Side-chain changes in a minibinder against an aspartate carbamoyltransferase regulatory chain

A phenylalanine on a helix, flanked by a glycine-containing loop and a β-strand, distinguishes this site on the aspartate carbamoyltransferase regulatory chain from Nitrososphaerota. All structures and outcomes described here are computed predictions, untested by experiment.

The target sequence is: MSETHDLRINRIKHGTVLDHIVAGRAFNVLSALDINGTDGNQVSVAMNVSSKQHKKKDIIKIENRILAVEETNRLALIAPHSTINIIENYEIIEKRNVELPKKFTGVFKCTNPTCISNSNEPIISELLIISQDPPSLKCKYCTRISLTEEIL

The starting 89-residue minibinder is: QEEFEEEFPEGEKALPIIVVLFGDDDDEDGPPFVLTLVLYPNGTATLRVEIDESNPKRLSRSRRFFRRVLRQLRRFIAKMKKKLKKAKQ

Predicted complex (target, then binder):
């Protein structure tokens, strides 16, 4: 049984591995991280691979870039429950889970165009997470419930 | 006389940004194709496709998955090219 080819992207010496990304979301993650090649670091993507949980996943390996916590917080809605592995000298030195927070403040806009948080007033959006799988968000101000697709 | 425009190194220092390995549900010998995307600072992009043609039956099975991946990748490349053009202005 050949296990290596469907799971194998070269090991990296330094950088970040994003694992357990919902299958089909890899390019959304790359876009959210503004990965475009201007820094010259190689990025490897494995799409639609098998996981231990019997679900398909995407995997991203970013060479020579350590993702900051605020960058990983931006991924919470795109790739909830994914794992971030920080690699040094070919070994995982830190593992973080991307978790949905209880709310997003100022990160996303409410999908209700008449919401006061979308007005010209300096009111910061607040979207409360009310379910996990799939994520749904409730606006603090107008109480509209939105799905991930509507917000992204 | 002639004006020289110094750009960030075009393709000489750029490494492949994205290598996509697409596996089938029942992986047998790894992915039947590898896509290498290189997006250069000057806004150009190259897409190289490596197809394992040694097993025609495997290649035939993978064509619908290949079309899906390629469609997603083309959309991603188009988005990035637009961003790079705007950034240069």
């Amino acid at each position: 049984m050949s296990e290596t080819h469907d799971l194998r992207i070269n090991r990296i010496k330094h950088g970040t591995v994003l694992d357990h990304i919902v299958a089909g979301r890899a390019f959304n993650v790359l876009s959210a991280l503004d990965i475009n090649g201007t820094d010259g670091n190689q990025v490897s993507v494995a799409m639609n691979v098998s996981s231990k949980q019997h679900k398909k996943k995407d995997i991203i390996k970013i060479e020579n870039r350590i993702l900051a916590v605020e960058e990983t917080n931006r991924l919470a809605l795109i790739a909830p429950h994914s794992t971030i592995n920080i690699i040094e000298n070919y070994e995982i030195i830190e593992k973080r889970n991307v978790e949905l927070p209880k709310k997003f403040t100022g990160v996303f806009k409410c999908t209700n165009p008449t919401c006061i948080s979308n007005s010209n007033e300096p009111i910061i959006s607040e979207l409360l997470i009310i379910s996990q799988d799939p994520p749904s968000l409730k606006c603090k101000y107008c109480t509209r419930i939105s799905l991930t697709e509507e917000i992204l | 006389q002639e004006e020289f425009e110094e750009e960030f190194p075009e393709g000489e220092k750029a490494l492949p940004i994205i290598v996509v390995l697409f596996g089938d549900d029942d992986d047998e010998d790894g992915p039947p194709f590898v896509l290498t995307l290189v997006l250069y600072p000057n806004g150009t992009a190259t897409l190289r496709v490596e197809i394992d043609e040694s097993n025609p039956k495997r290649l035939s099975r993978s064509r619908r998955f290949f079309r899906r991946v390629l469609r997603q990748l083309r959309r991603f490349i188009a988005k990035m090219k637009k961003k790079l053009k705007k950034a240069k202005q």

Initially, Ile17 and Ile18 in the binder's first strand meet target Val43. The binder's helix lays Gln72, Leu73 and Phe76 against target Phe27, and its Lys83 forms a salt bridge with target Asp34. Each variant is built on, and compared with, the best design so far, called the parent sequence.

The first variant, V19I/D29S/L39Y, changes strand residue Val19, which grazes target Val45, along with loop Asp29 and second-strand Leu39, which have no lasting contacts. The modelled interaction is about as strong as before, and the parent sequence stays. Ile19 makes backbone hydrogen bonds with target Val43 and Val45, and Tyr39 rests on target Asp-adjacent loop residues Asn36 and Gly37, so added contacts need not bring a gain.

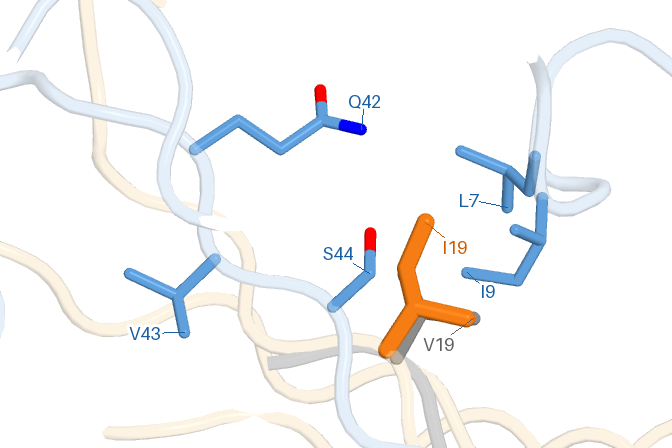
V19I near target Gln42, Val43 and Ser44, with the old side chain gray, the new one orange and target residues blue. Throughout, dashed lines are the polar contacts of just the one model drawn; the text follows the consensus of the predictions, so the two can differ.

I17L/I18A/L21Y alters the first strand, where Ile17 packs against target Val43, Ile18 pairs with its backbone, and Leu21 brushes target Met47. The calculation disfavors this variant. No reliable binding arrangement emerges, so contacts cannot explain the loss, although alanine's low strand propensity may contribute.

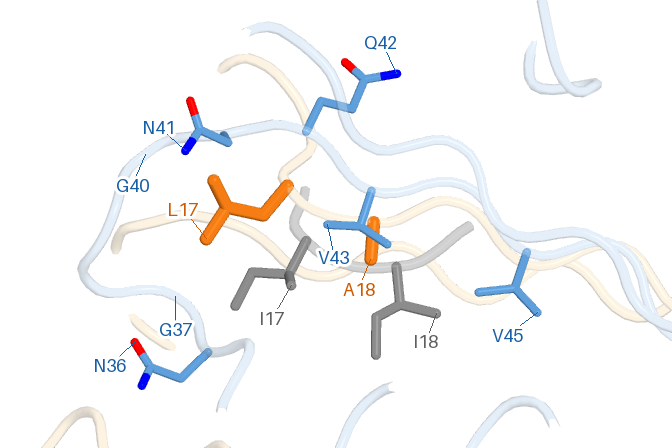
I17L and I18A beside target Asn41, Gln42, Val43 and Val45.

In L21D/L84P, the binder gives up two marginal contacts, those of Leu21 with target Met47 and of helical Leu84 with target Asn36 and Thr38. Predicted binding is essentially unchanged. The binder sits differently and neither new residue holds a contact, which suggests that these leucines contribute little at this stage.

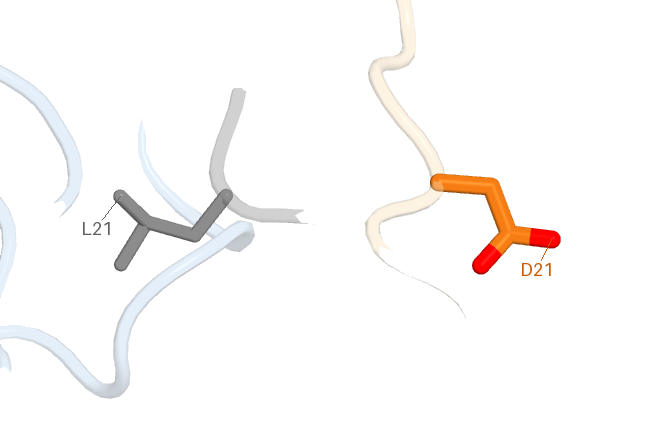
L21D, with the old binder overlaid on the new pose and no target residue near enough to draw.

I17V/L21F/D24E shortens the side chain on target Val43, enlarges the one near target Met47, and lengthens a loop aspartate that skims target Lys56. The calculation shows no clear preference. Val17 keeps its contact, Phe21 settles against Met47, and Glu24 stays peripheral. A smaller aliphatic residue apparently suffices at position 17.

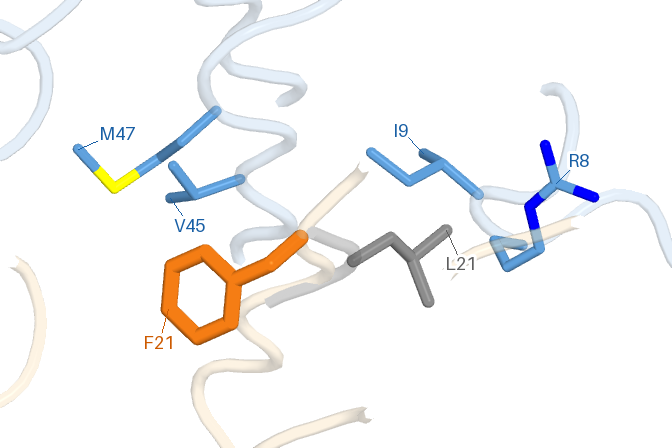
L21F among target Arg8, Ile9, Val45 and Met47.

I17L/F22Y/E28S again changes the partner of target Val43, together with strand Phe22, lightly touching target Met47 and Asn48, and the unengaged loop residue Glu28. The set is expected neither to help nor to hurt. In a shifted pose, Leu17 still meets Val43, while Tyr22 pairs with the Met47 backbone and leans on Asn48. Both changes preserve side-chain character, which may explain the tolerance.

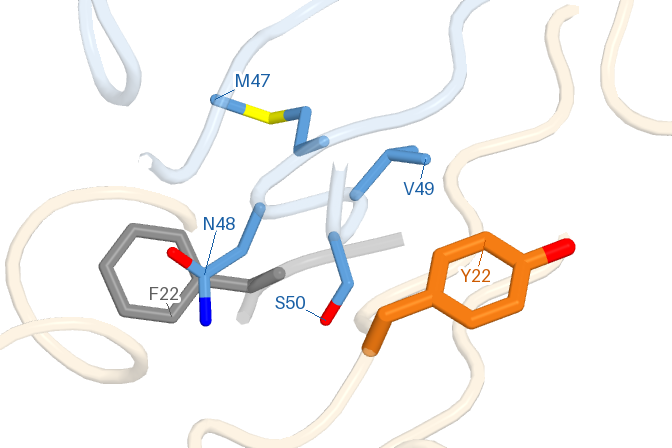
F22Y near target Met47, Asn48 and Val49, with the old binder overlaid on the new pose.

P16E/Q72R/M80S spans strand and helix. Binder Pro16 only grazes target Gln42 and Val43, while Gln72 lies on target Phe27 and Met80 on target Asn36. The modelled interaction gets much stronger, and this variant becomes the parent sequence. The binder shifts, and Glu16 pairs with the backbone of target Asn41 and Val43. Arg72 hydrogen-bonds to the backbone of target Gly24, and Ser80 stays on Asn36. Binder Ala14 and Leu15 engage the target loop, while the Lys83 salt bridge disappears. Proline lacks an amide hydrogen and suits strands poorly, so its removal plausibly extends the pairing, though the three changes are not separated.

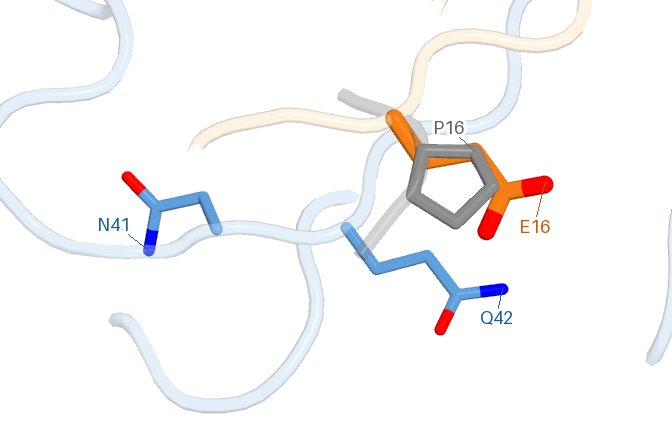
P16E beside target Asn41 and Gln42.

G23N/S80L replaces a loop glycine whose backbone bonds to target Asn48 and Lys56, and the helical serine on target Asn36. Predicted binding weakens, so neither change is kept. Asn23 retains only glancing contact, and Leu80 still meets Asn36. The Lys83 salt bridge returns, but binder Asp26 loses its bond to target Ser50. Either a disturbed loop or renewed bulk at position 80 could be responsible.

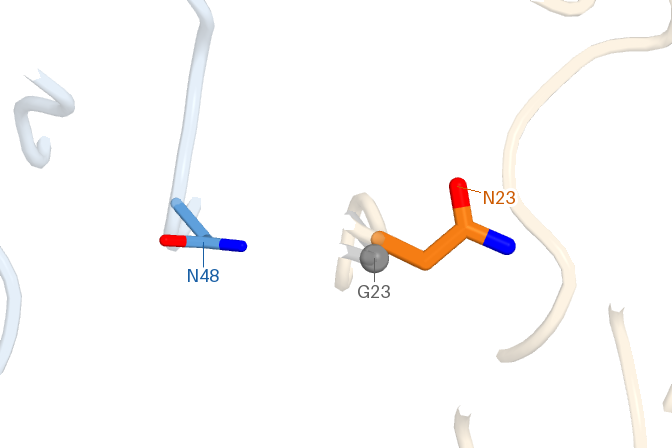
G23N next to target Asn48.

E16H/F76K changes the strand residue paired with target Asn41 and Val43, and the helical ring resting on target Phe27 and Leu30. The calculation strongly disfavors the pair. His16 preserves the pairing, whereas Lys76 trades the ring's packing for hydrogen bonds to the backbone of target Leu30 and Ile35. Binder Ala14 also leaves the target loop. A charge on a hydrophobic patch is the likelier cause, although histidine may contribute.

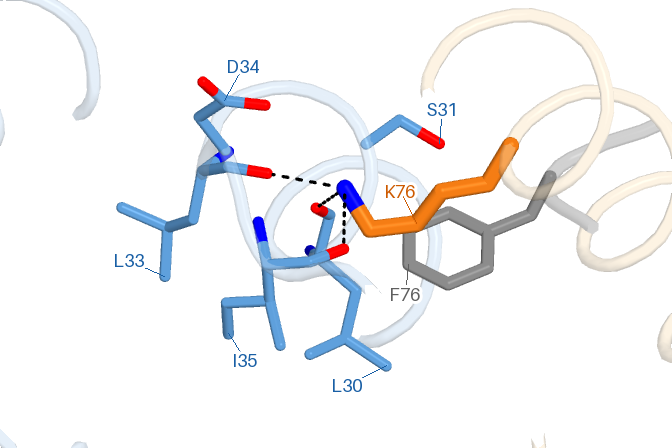
F76K near target Leu30, Ser31 and Ile35, with the old binder overlaid on the new pose.

In L15T/K83A, the outgoing strand leucine lies against target Ile35, Asn36, Gly37 and Asn41, and the helical lysine against Asn36. These changes are expected to help, and both enter the parent sequence. Thr15 hydrogen-bonds to the backbone of target Asn36, Gly40 and Asn41, while Ala83 has no stable partner. Binder Glu12 and Lys13 engage the target loop as Ala14 releases it, and Ile17 reaches target Leu30. A small hydroxyl-bearing residue probably suits the loop's exposed backbone, though removing the lysine may also matter.

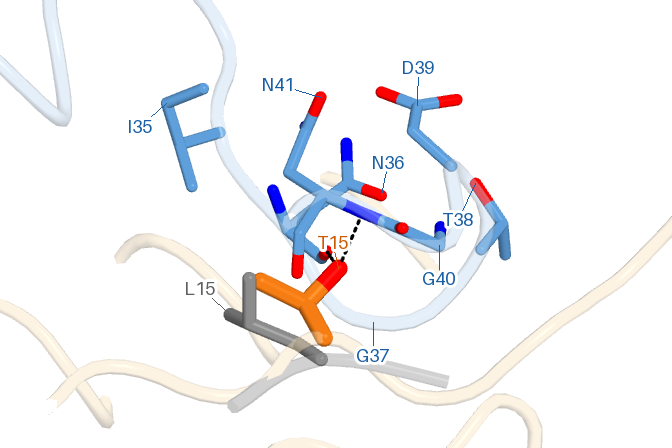
L15T against the target segment from Ile35 to Asn41.

P41L/R72N changes a loop proline on target Gly37 and the helical arginine on target Gly24. The modelled interaction holds level, and the parent sequence is retained. Leu41 loses contact, while Asn72 bonds to the Gly24 backbone and to target Asn28. These gains may offset the bonds that binder Lys13 and Thr15 lose at the target loop.

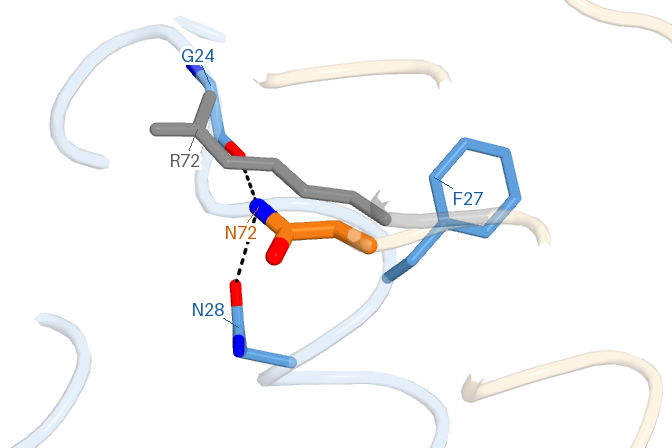
R72N beside target Gly24, Phe27 and Asn28.

K13F/Y40M replaces loop Lys13, paired with the backbone of target Thr38 and Gly40, and second-strand Tyr40, which skims target Gly37. The calculation is largely indifferent. Phe13 merely brushes Gly40 and Met40 remains marginal. The Lys13 bonds seem replaceable, perhaps because binder Ala14, Thr15 and Leu39 pick up contacts nearby.

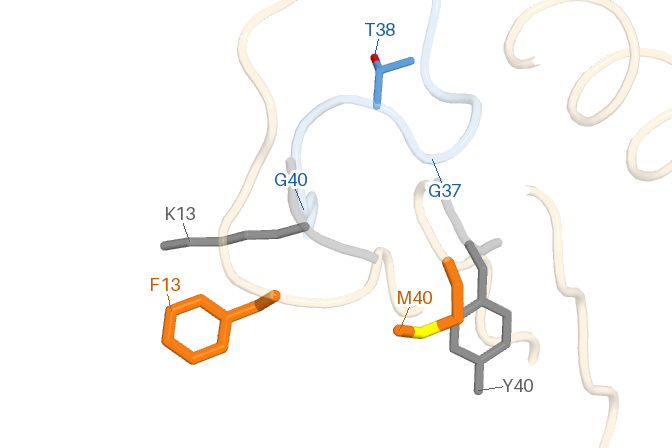
K13F and Y40M near target Gly37, Thr38 and Gly40.

I17F/F22G alters two strand residues. Ile17 packs against target Leu30 and Val43, while Phe22 covers target Val49 and bonds through its backbone to target Met47 and Asn48. The modelled interaction becomes far weaker. Phe17 additionally reaches target Ile35, and Gly22 keeps only the Met47 pairing. Glycine removes packing and probably loosens the strand, while the larger ring at 17 may displace neighboring loop contacts, several of which disappear.

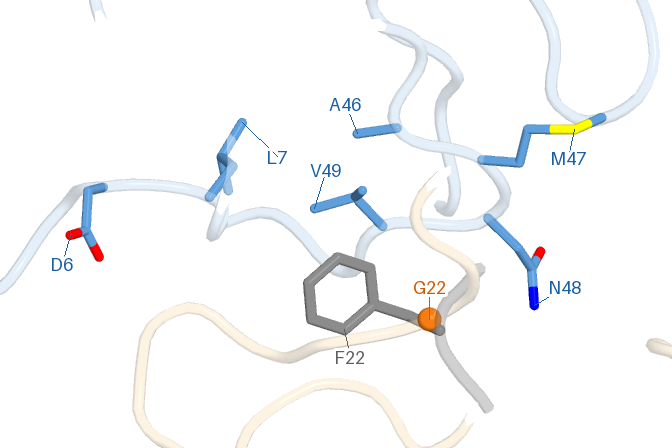
F22G beside target Met47, Asn48 and Val49.

I18T/G23A/A87L involves Ile18, paired with target Val43 and Val45, Gly23, bonded to target Asn48, and helical Ala87, which lacks a partner. Little changes in predicted strength. Thr18 preserves the pairing, as might be expected of another β-branched residue. Ala23 loses its hydrogen bond without evident net cost, and Leu87 just reaches target Asn36.

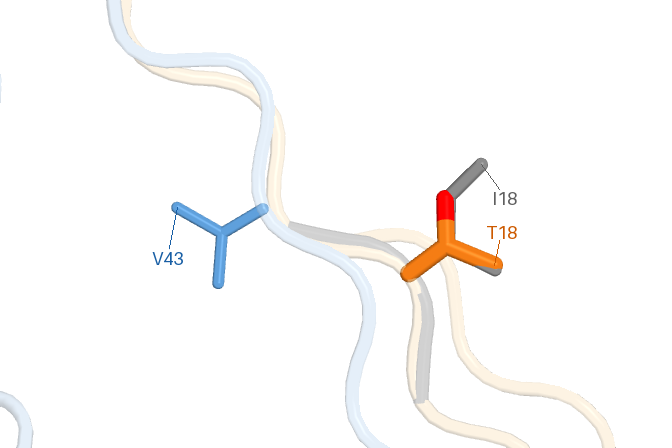
I18T next to target Val43.

F22K/D24Q/R72I changes the ring over target Val49, the loop aspartate bonded to target Asn48 and Lys56, and the arginine on target Gly24. Together they are expected to hurt. Lys22 keeps the backbone bonds and Val49 contact, Ile72 moves onto target Phe27, and Gln24 disengages. Loss of the aspartate's polar contacts is a plausible cause, but it is not isolated.

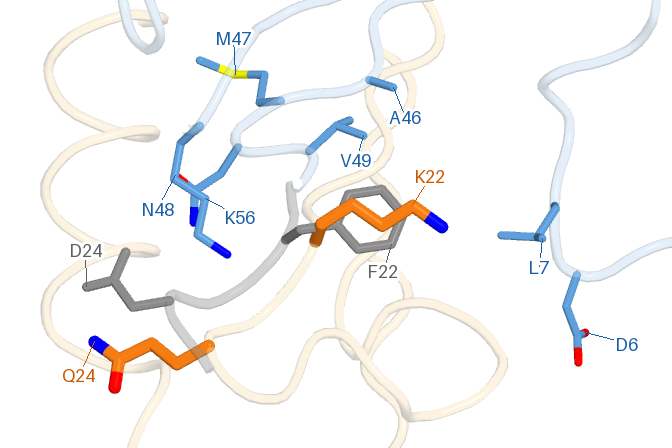
F22K and D24Q near target Met47, Asn48, Val49 and Lys56.

In V20H/P32L/A87L, strand Val20 pairs with target Val45 and Met47, whereas loop Pro32 and helical Ala87 make no persistent contact. The variant is neither favored nor disfavored by the calculation. His20 maintains the pairing, presumably because it depends on main-chain atoms, and the two leucines contribute little or no contact.

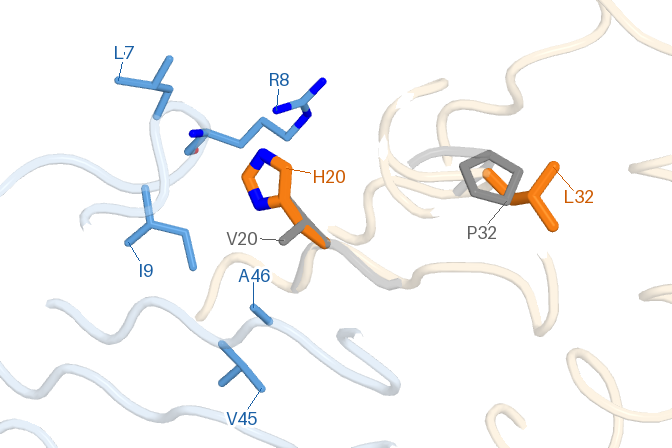
V20H and P32L with target Leu7, Ile9, Val45 and Ala46.

E12Q/E16Y/L21R replaces loop Glu12 on target Thr38, Glu16 paired with target Asn41 and Val43, and Leu21 on target Met47. A much weaker interaction is predicted. Gln12 disengages, Tyr16 turns to target Ile35 and Gly37, and binder Thr15 loses loop bonds. Binder residues 17, 19 and 21 now pair with the target strand, a role held by 18, 20 and 22 in the parent sequence. This suggests an unfavorable slip in register, possibly promoted by the tyrosine.

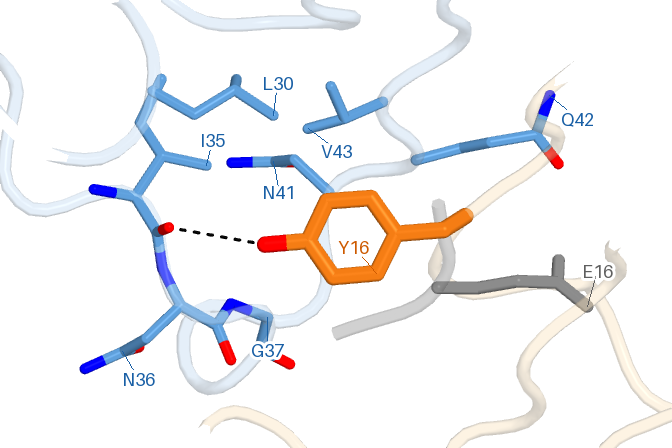
E16Y among target Ile35, Gly37, Asn41 and Val43.

E16K/I18F changes two strand residues that together pair with target Asn41, Val43 and Val45. The modelled interaction stays about the same. Both keep their backbone bonds, and Phe18 adds contact with target Ile9. Tolerance of the charge reversal suggests that position 16 serves mainly through its backbone.

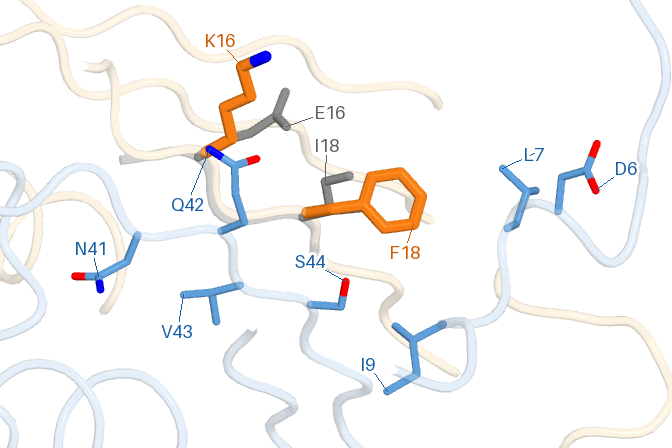
I18F and E16K near target Ile9, Asn41 and Val43.

L21Y/F76I changes the strand leucine on target Met47 and the helical phenylalanine on target Phe27, Leu30 and Ser31. The calculation disfavors the combination. Tyr21 touches Met47 and target Asn48, but Ile76 reaches only Phe27. Reduced coverage of the target helix is a likely cause, although L21Y also appears in an earlier disfavored variant and may share responsibility.

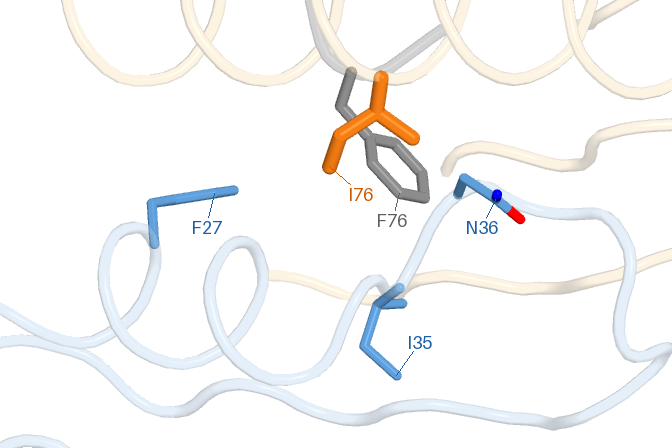
F76I near target Phe27, Ile35 and Asn36, with the old binder overlaid on the new pose.

The best design overall carries L15T/P16E/Q72R/M80S/K83A. It is strongly favored over the start by the calculation, and its interface is confidently predicted.

Its sequence is: QEEFEEEFPEGEKATEIIVVLFGDDDDEDGPPFVLTLVLYPNGTATLRVEIDESNPKRLSRSRRFFRRVLRRLRRFIAKSKKALKKAKQ

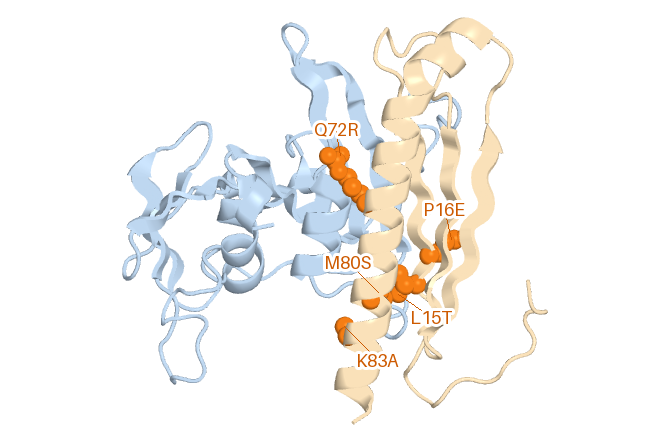
The final complex, with the target pale blue, the binder pale orange and side chains that differ from the start as orange spheres.

The predictions favor a binder whose strand pairs, through positions 16, 18, 20 and 22, with the backbone of target Asn41, Val43, Val45 and Met47. The first three positions accept varied side chains provided the register holds. Binder position 17 suits a moderate aliphatic residue against target Leu30 and Val43, and position 22 an aromatic ring near target Asn48 and Val49. On the binder's helix, Phe76 is the preferred cover for target Phe27 and Leu30, supported by Leu73. Small polar residues are favored at the margins, with Thr15 and Ser80 facing the target loop around Asn36, and Asp24 facing target Asn48 and Lys56.

The calculations argue against proline or tyrosine at binder position 16, phenylalanine at 17 combined with glycine at 22, and lysine or isoleucine at 76. They also counsel caution with alanine at 18, tyrosine at 21 and bulky residues at 80. Because every variant combines changes, these preferences remain inferences about individual positions.